Interface variants of a minibinder against a flavin reductase

The binder covers a largely hydrophobic patch of β-sheet on a flavin reductase from Hyphomicrobiales, together with an exposed strand edge on one side and a helix on the other. It is a 68-residue minibinder. All structures and outcomes given here come from a structural model, and although plausible, they have not been checked by experiment.

Target sequence: MAWTSPQRSPIDRSEFAEAMSNLAATVCVVAAHWQGERQGRTATAVLSLSADPPSVLVSINRTCRLAELILATGRFSVAMLASNQETIADAFAGKFGDIDRFSVGDWQNWKSGAPRLSSAAASIECELIGSMSIPTHLVIAGAVVETKLVKEATPLLWHRRQYHRPTPLSGWPTLSSEEPQPWPTQAD

Starting design: LEIYLKNPEDEELRAAMYKALAQMAANMAAAGDEDFDLEDYEEVMKDVRKRYKEDFGQDISSDELLAQ

A model of the two together, with the target as the first chain:
Amino acid sequence: MAWTSPQRSPIDRSEFAEAMSNLAATVCVVAAHWQGERQGRTATAVLSLSADPPSVLVSINRTCRLAELILATGRFSVAMLASNQETIADAFAGKFGDIDRFSVGDWQNWKSGAPRLSSAAASIECELIGSMSIPTHLVIAGAVVETKLVKEATPLLWHRRQYHRPTPLSGWPTLSSEEPQPWPTQAD
Amino acid sequence: LEIYLKNPEDEELRAAMYKALAQMAANMAAAGDEDFDLEDYEEVMKDVRKRYKEDFGQDISSDELLAQ
């Protein structure tokens, strides 16, 4: 039998998009400030780059005003949204049209002037350390210089084009769990 | 593919950036961004492999870029 694999037709664009929608991601807002102007955009393309130095990667549309502010100042912030902050995610995705997006949520400032969302699950202040231009996006690397965390916050997730929150997996039942949760006997 | 690094001498960070860019491309496709489709993904992966070879003198596969 010959050592050949038949070359298969690639899947179409819609099948690819459906498959990729299964990669869950934390919903974030990337923001910057320059000379009194604030810009921010909802993003899920946020990755840890390195722990040494502490750094992240963020991808944003290459032509947006936010990209201009980040490149001009070398400063930006990332707010990792909490599970109760979906309205903020919608505002910074442009779903409310032509409004001041920063009127949605309680925004403070980092020392650099970059906007900081109060009560985000995690908020970080970044200095630009590198960038990579691809045809549609600017991918920016930032060194993390400050953090603010909310203990026990649950993150807002994007999965299959819907907002979610994580639920911990159940462990093995303990032998001595004497007081079960007071769940109704007809839990739905 | 244009790359800027503040400290370009850090070979470990450069290697990490190539792998992180590959993972970022996968995540952008996953986010449902209408401006980033399969053709864009494949072009990014091709450019990353080319730049990796230019920087390190070794081929790298897409599987190796996306490996942890």

In the starting design, binder residues Glu2, Tyr4 and Lys6 form backbone hydrogen bonds with target Ser133, Ser131 and Ile129. The binder's first helix lays Met17, Leu21 and Met24 across the sheet and reaches the target helix with Ala29 and Ala30. The following loop and second helix cover target Ile134 and His137. Each variant is made from the best design so far and compared with it, and edits always refer to binder positions.

With A29Y, predicted affinity increases. Binder Ala29 touches only Phe16 of the target helix, whereas the tyrosine also reaches Ala17 and Met20 there. The ring probably covers nonpolar surface that a methyl group leaves exposed. Elsewhere, binder Met17 and Leu21 gain packing, while Met28 loses target Ser59 and binder Asp33 loses its hydrogen bond to target His137. The edit is carried forward.

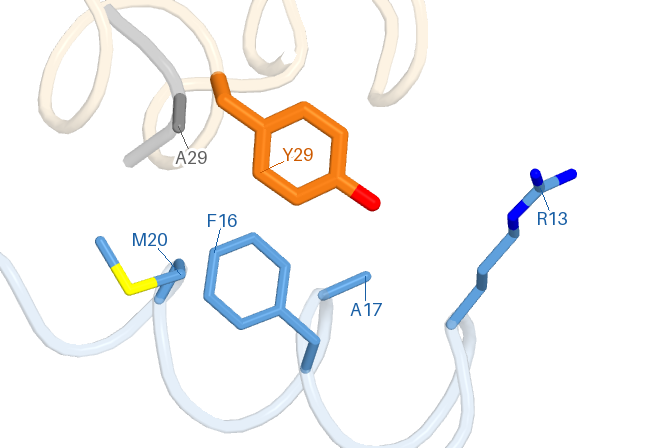
A29Y beside target Arg13, Phe16, Ala17 and Met20, with the old side chain in gray, the new one in orange and target residues in blue. In every panel, a dashed line is a polar contact in that particular model; the description keeps to bonds found in a majority of the models.

D33N is expected to hurt. In the best design so far, binder Asp33 sits in a loop without a steady partner. The asparagine rests against target Trp158, and binder Met28 regains target Ser59, but binder Leu21 parts from target Ile134. Losing that hydrophobic contact or the negative charge may matter, although the contacts give no clear explanation. Asp33 stays.

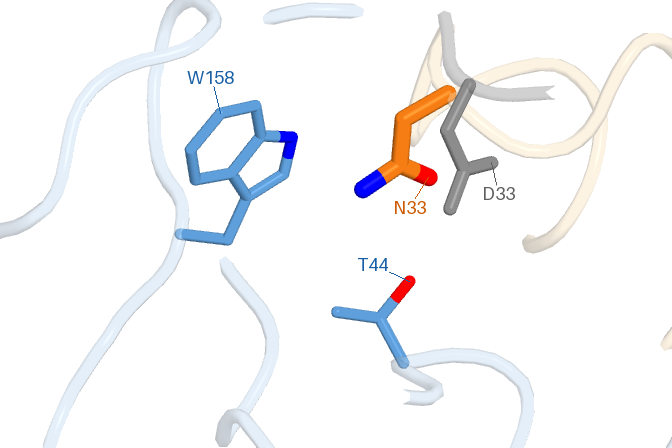
D33N with target Thr44 and Trp158.

For Y4K+M28I, the predicted effect is negative. In the binder strand, Lys4 keeps the backbone bond to target Ser131 but lacks the tyrosine's packing against target Gly130. In the first helix, Ile28 holds target His137 and exchanges target Ala45 for Ser59. Aromatic rings often fill the space above a glycine in a sheet, so uncovering Gly130 is a plausible cost, though the isoleucine may share the blame. Neither edit is kept.

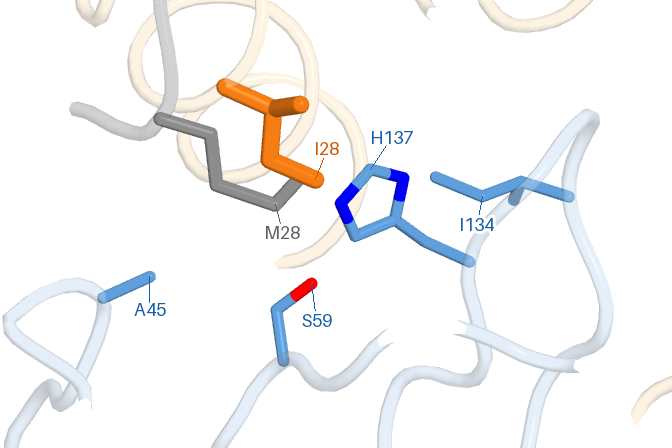
M28I among target Ala45, Ser59, Ile134 and His137.

A16K increases predicted affinity. Ala16, in the binder's first helix, only grazes target Leu49, while the longer lysine donates a hydrogen bond to target Ser50. The bond between binder Asp33 and target His137 also returns. A long side chain with a polar tip appears to suit this rim of the hydrophobic patch, and Lys16 is retained.

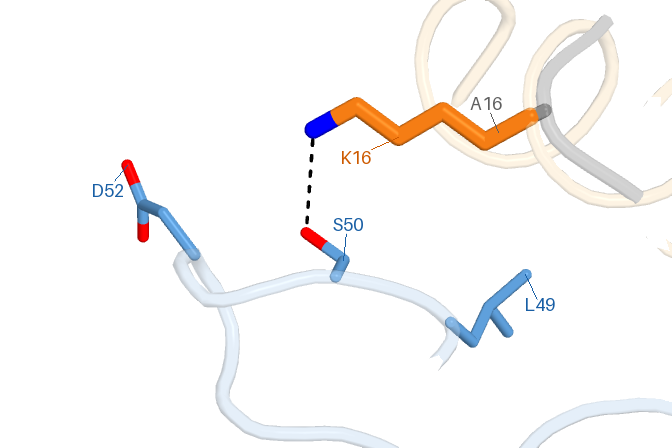
A16K near target Leu49, Ser50 and Asp52.

The pair A20G+V44T is expected to help. Binder Ala20 lies lightly against target Leu47, Leu49 and Leu57, and the glycine keeps faint contact with Leu47 and Leu57. In the binder's second helix, threonine meets target Ile134 as valine does, and binder Met17 loses target Leu49. These contacts do not account for the gain, particularly as glycine usually destabilizes a helix. Both edits go forward.

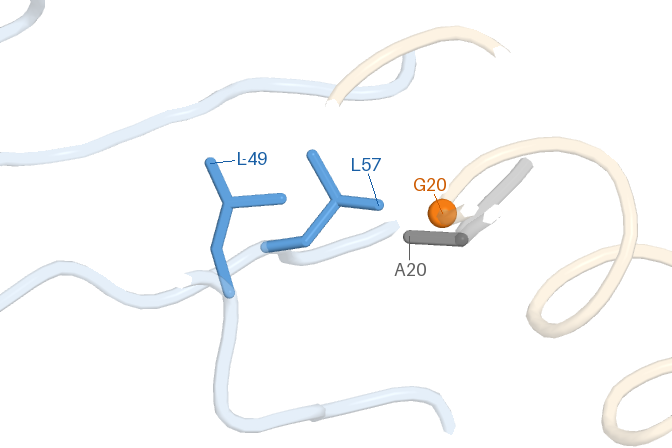
A20G opposite target Leu49 and Leu57.

Predicted affinity decreases sharply with K16A+M17F. Returning binder position 16 to alanine removes the hydrogen bond and packing with target Ser50. Binder Met17 spans target Gly130, Ser131, Met132 and Ala141, of which phenylalanine keeps only Gly130 and Ala141. The earlier result for A16K suggests that the reversal explains part of the loss, and a rigid ring may fit this surface less well than a flexible methionine. The variant is set aside.

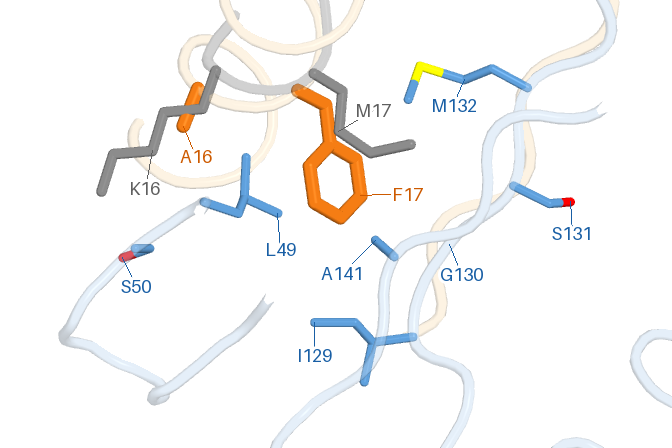
K16A+M17F with target Leu49, Ser50, Gly130, Ser131, Met132 and Ala141.

E2I leaves predicted affinity about the same. Either residue at this binder strand position bonds to target Ser133 through the backbone, which probably explains why such different side chains are tolerated. Binder Met24 gains target Val139, while binder Thr44 loses target Ile134. The best design so far keeps Glu2.

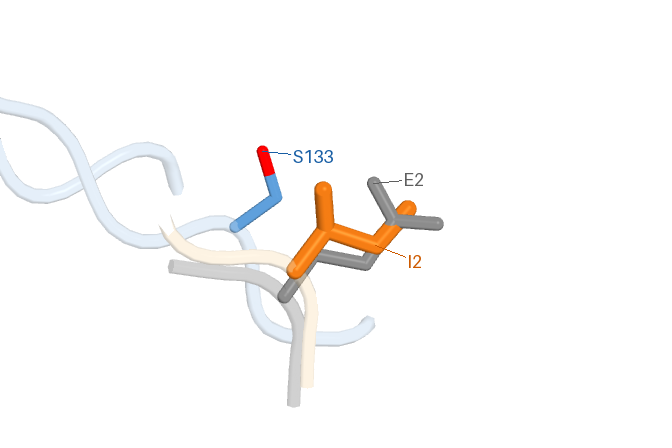
E2I next to target Ser133.

L1Y has a strongly negative predicted effect. The binder's N-terminal leucine only brushes target Met132, Ser133 and Ile134, and the tyrosine sits more firmly against the latter two. No loss appears elsewhere, so the contacts leave the result unexplained. More contact does not necessarily mean tighter predicted binding, and Leu1 remains.

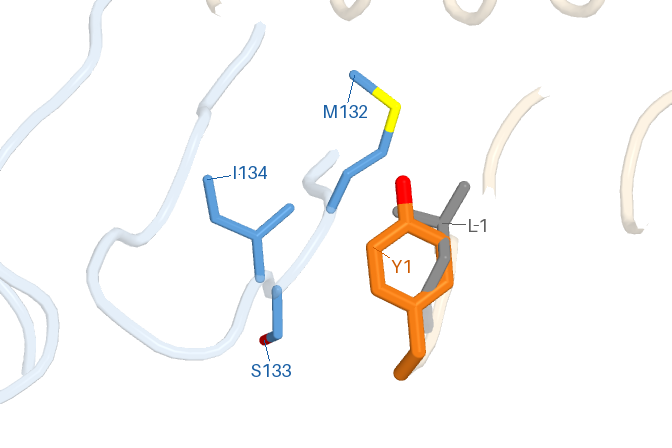
L1Y beside target Met132, Ser133 and Ile134.

With E11N+N27K, the predicted effect is positive. Binder position 11 has no lasting contact before or after the edit. Further along the same helix, Asn27 scarcely reaches target Leu47, whereas lysine lies against both Ala45 and Leu47 of the target, plausibly using its methylene groups as a hydrophobic surface. Binder Met24 gains target Val139, and binder Gln23 gives up target Leu47. The visible change favors Lys27 as the cause, but removing a charge at position 11 could also contribute. Both edits are adopted.

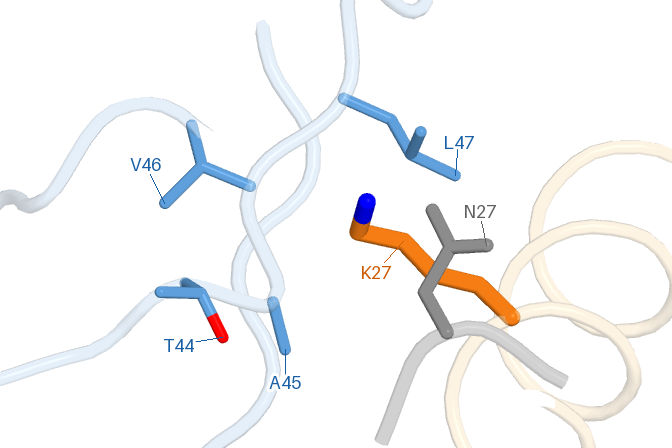
N27K along target Thr44, Ala45, Val46 and Leu47.

D35N is predicted to be roughly neutral. The aspartate in this binder loop makes glancing contact with target Asn61, Thr136 and His137, and the asparagine does so with the last two. The charge seems to matter little at so peripheral a position, and the edit is not taken up.

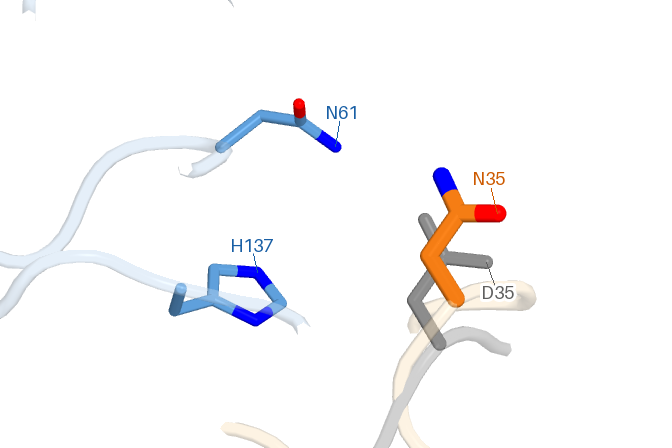
D35N near target Asn61 and His137.

L21S+A30K is expected to hurt considerably. Binder Leu21 nestles among target Met132, Ile134 and Val139, and binder Ala30 rests on target Met20. Neither replacement holds a steady contact. The binder shifts on the target, with its Ile3 and Met17 losing target Met132 and its Met24 losing target Val139. Two nonpolar contact residues become polar at once, so either edit could cause the disruption. Both are rejected.

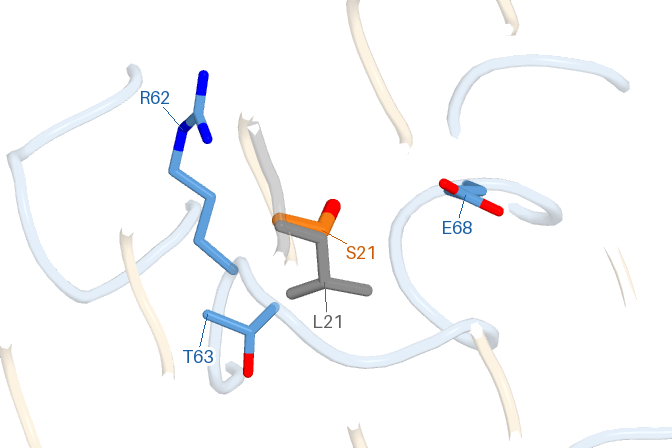
L21S with target Arg62, Thr63 and Glu68, the old binder superimposed on the new pose.

Y4N+M24F decreases predicted affinity. Binder Asn4 keeps the backbone bond to target Ser131 but, like lysine before it, leaves target Gly130 uncovered. Binder Phe24 meets the same target residues as methionine, namely Ala45, Leu47, Leu57, Val58, Ser59 and Val139. Its bulk may nevertheless disturb the helix, since neighboring contacts rearrange: binder Leu21 loses target Val139, and binder Lys16 loses its packing on target Ser50 and a hydrogen bond to the backbone of target Asp52. The two effects cannot be separated, and Tyr4 and Met24 stay.

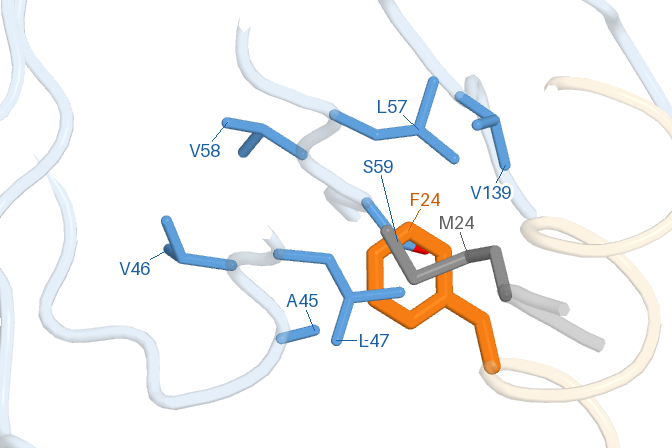
M24F over target Ala45, Leu47, Leu57, Val58, Ser59 and Val139.

A large decrease in predicted affinity follows L1T+K27Q. Binder Thr1 settles against target Ile134, which leucine only skims. Binder Gln27 trades the lysine's packing on target Ala45 and Leu47 for a hydrogen bond to the backbone of target Thr44, and binder Met24 loses target Val139. The new bond may be poor compensation for that packing, but the L1Y result makes the removal of Leu1 a credible cause as well. Neither edit is carried forward.

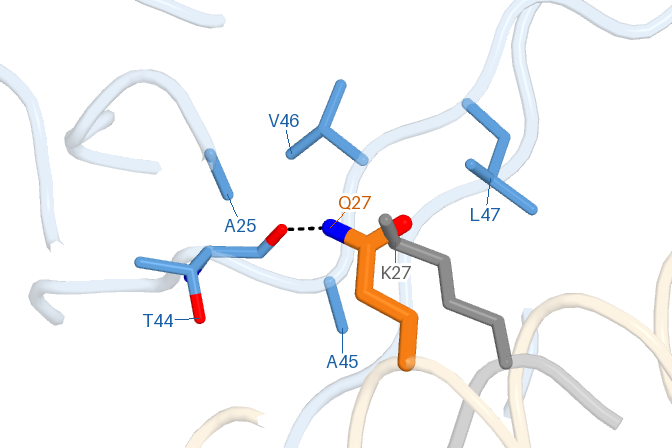
K27Q with target Ala25, Thr44, Ala45, Val46 and Leu47.

For K6R+A26L, predicted affinity increases. In the loop after the binder strand, arginine preserves the lysine's backbone bond and packing with target Ile129 and adds a salt bridge to target Glu127, although the like charge of target Arg75 remains close. Binder position 26 has no steady target contact as either alanine or leucine. The salt bridge is the likelier explanation, but an indirect effect of Leu26 on the helix is possible. Both edits are kept.

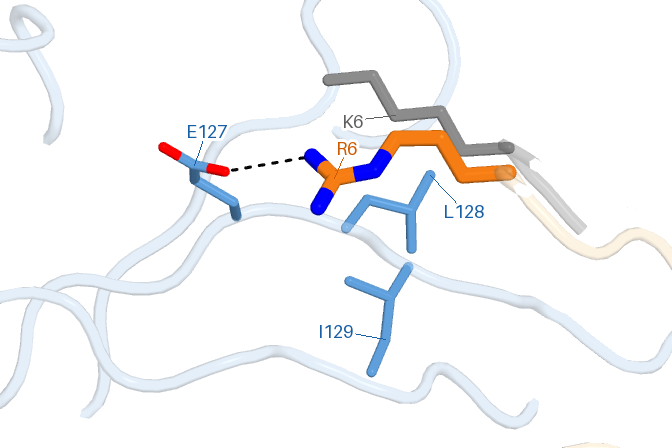
K6R beside target Glu127, Leu128 and Ile129.

The predicted effect of L21Q+Y29E is strongly negative. Beforehand, binder Leu21 contacts target Met132, Ile134 and Val139, and binder Tyr29 lies against target Arg13 and Phe16. The variant cannot be placed reliably on the target, so its contacts are unknown. Polar replacements at two packing sites probably weaken the modelled hold on both sheet and helix, and the variant is discarded.

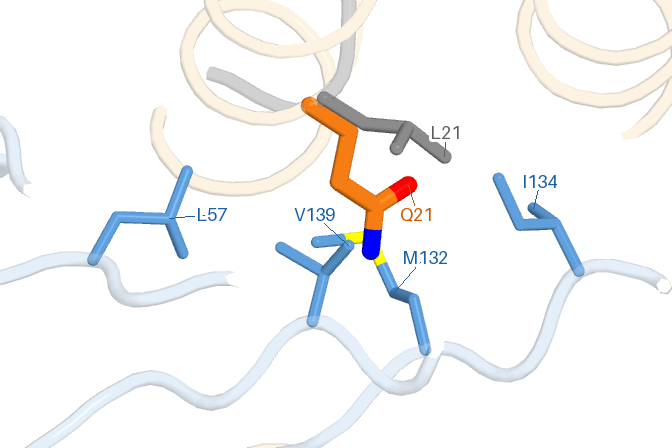
L21Q with target Leu57, Met132, Ile134 and Val139, the variant superimposed on the earlier design's pose.

The best design overall carries K6R+E11N+A16K+A20G+A26L+N27K+A29Y+V44T. Its predicted affinity is much higher than that of the starting design, and its interface is modelled with confidence.

Final design: LEIYLRNPEDNELRAKMYKGLAQMALKMYAAGDEDFDLEDYEETMKDVRKRYKEDFGQDISSDELLAQ

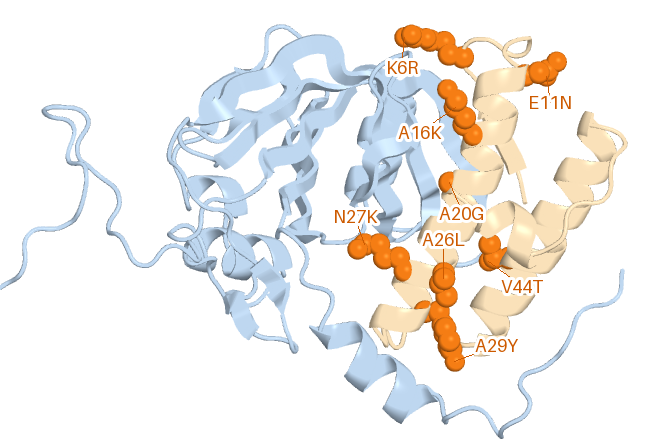
The final complex, with the target in pale blue, the binder in pale orange and side chains that differ from the start as orange spheres.

The predictions favor a binder that pairs a strand with the target edge from Ile129 to Ser133 and lays a hydrophobic helix across the adjoining sheet. Flexible or aliphatic side chains form the center of this interface: binder Met17 near target Met132 and Ala141, Leu21 among target Met132, Ile134 and Val139, and Met24 over target Leu47 and Leu57. Aromatic rings appear to suit binder position 4, over target Gly130, and position 29, against the target helix. At the rim, the favored residues are long and basic, with binder Lys16 at target Ser50, Lys27 along target Ala45 and Leu47, and Arg6 near target Glu127. Of these preferences, only Tyr29 and Lys16 rest on single edits, and the rest are inferred from pairs.

The predictions also accommodate glycine at binder position 20 with threonine at 44, and are indifferent to the edits tried at 2 and 35. They argue against replacing binder Leu1 with tyrosine or Asp33 with asparagine, even though both changes add contact. With the caution due to paired edits, they also disfavor polar residues at binder position 21, phenylalanine in place of either central methionine, and loss of the ring at position 4.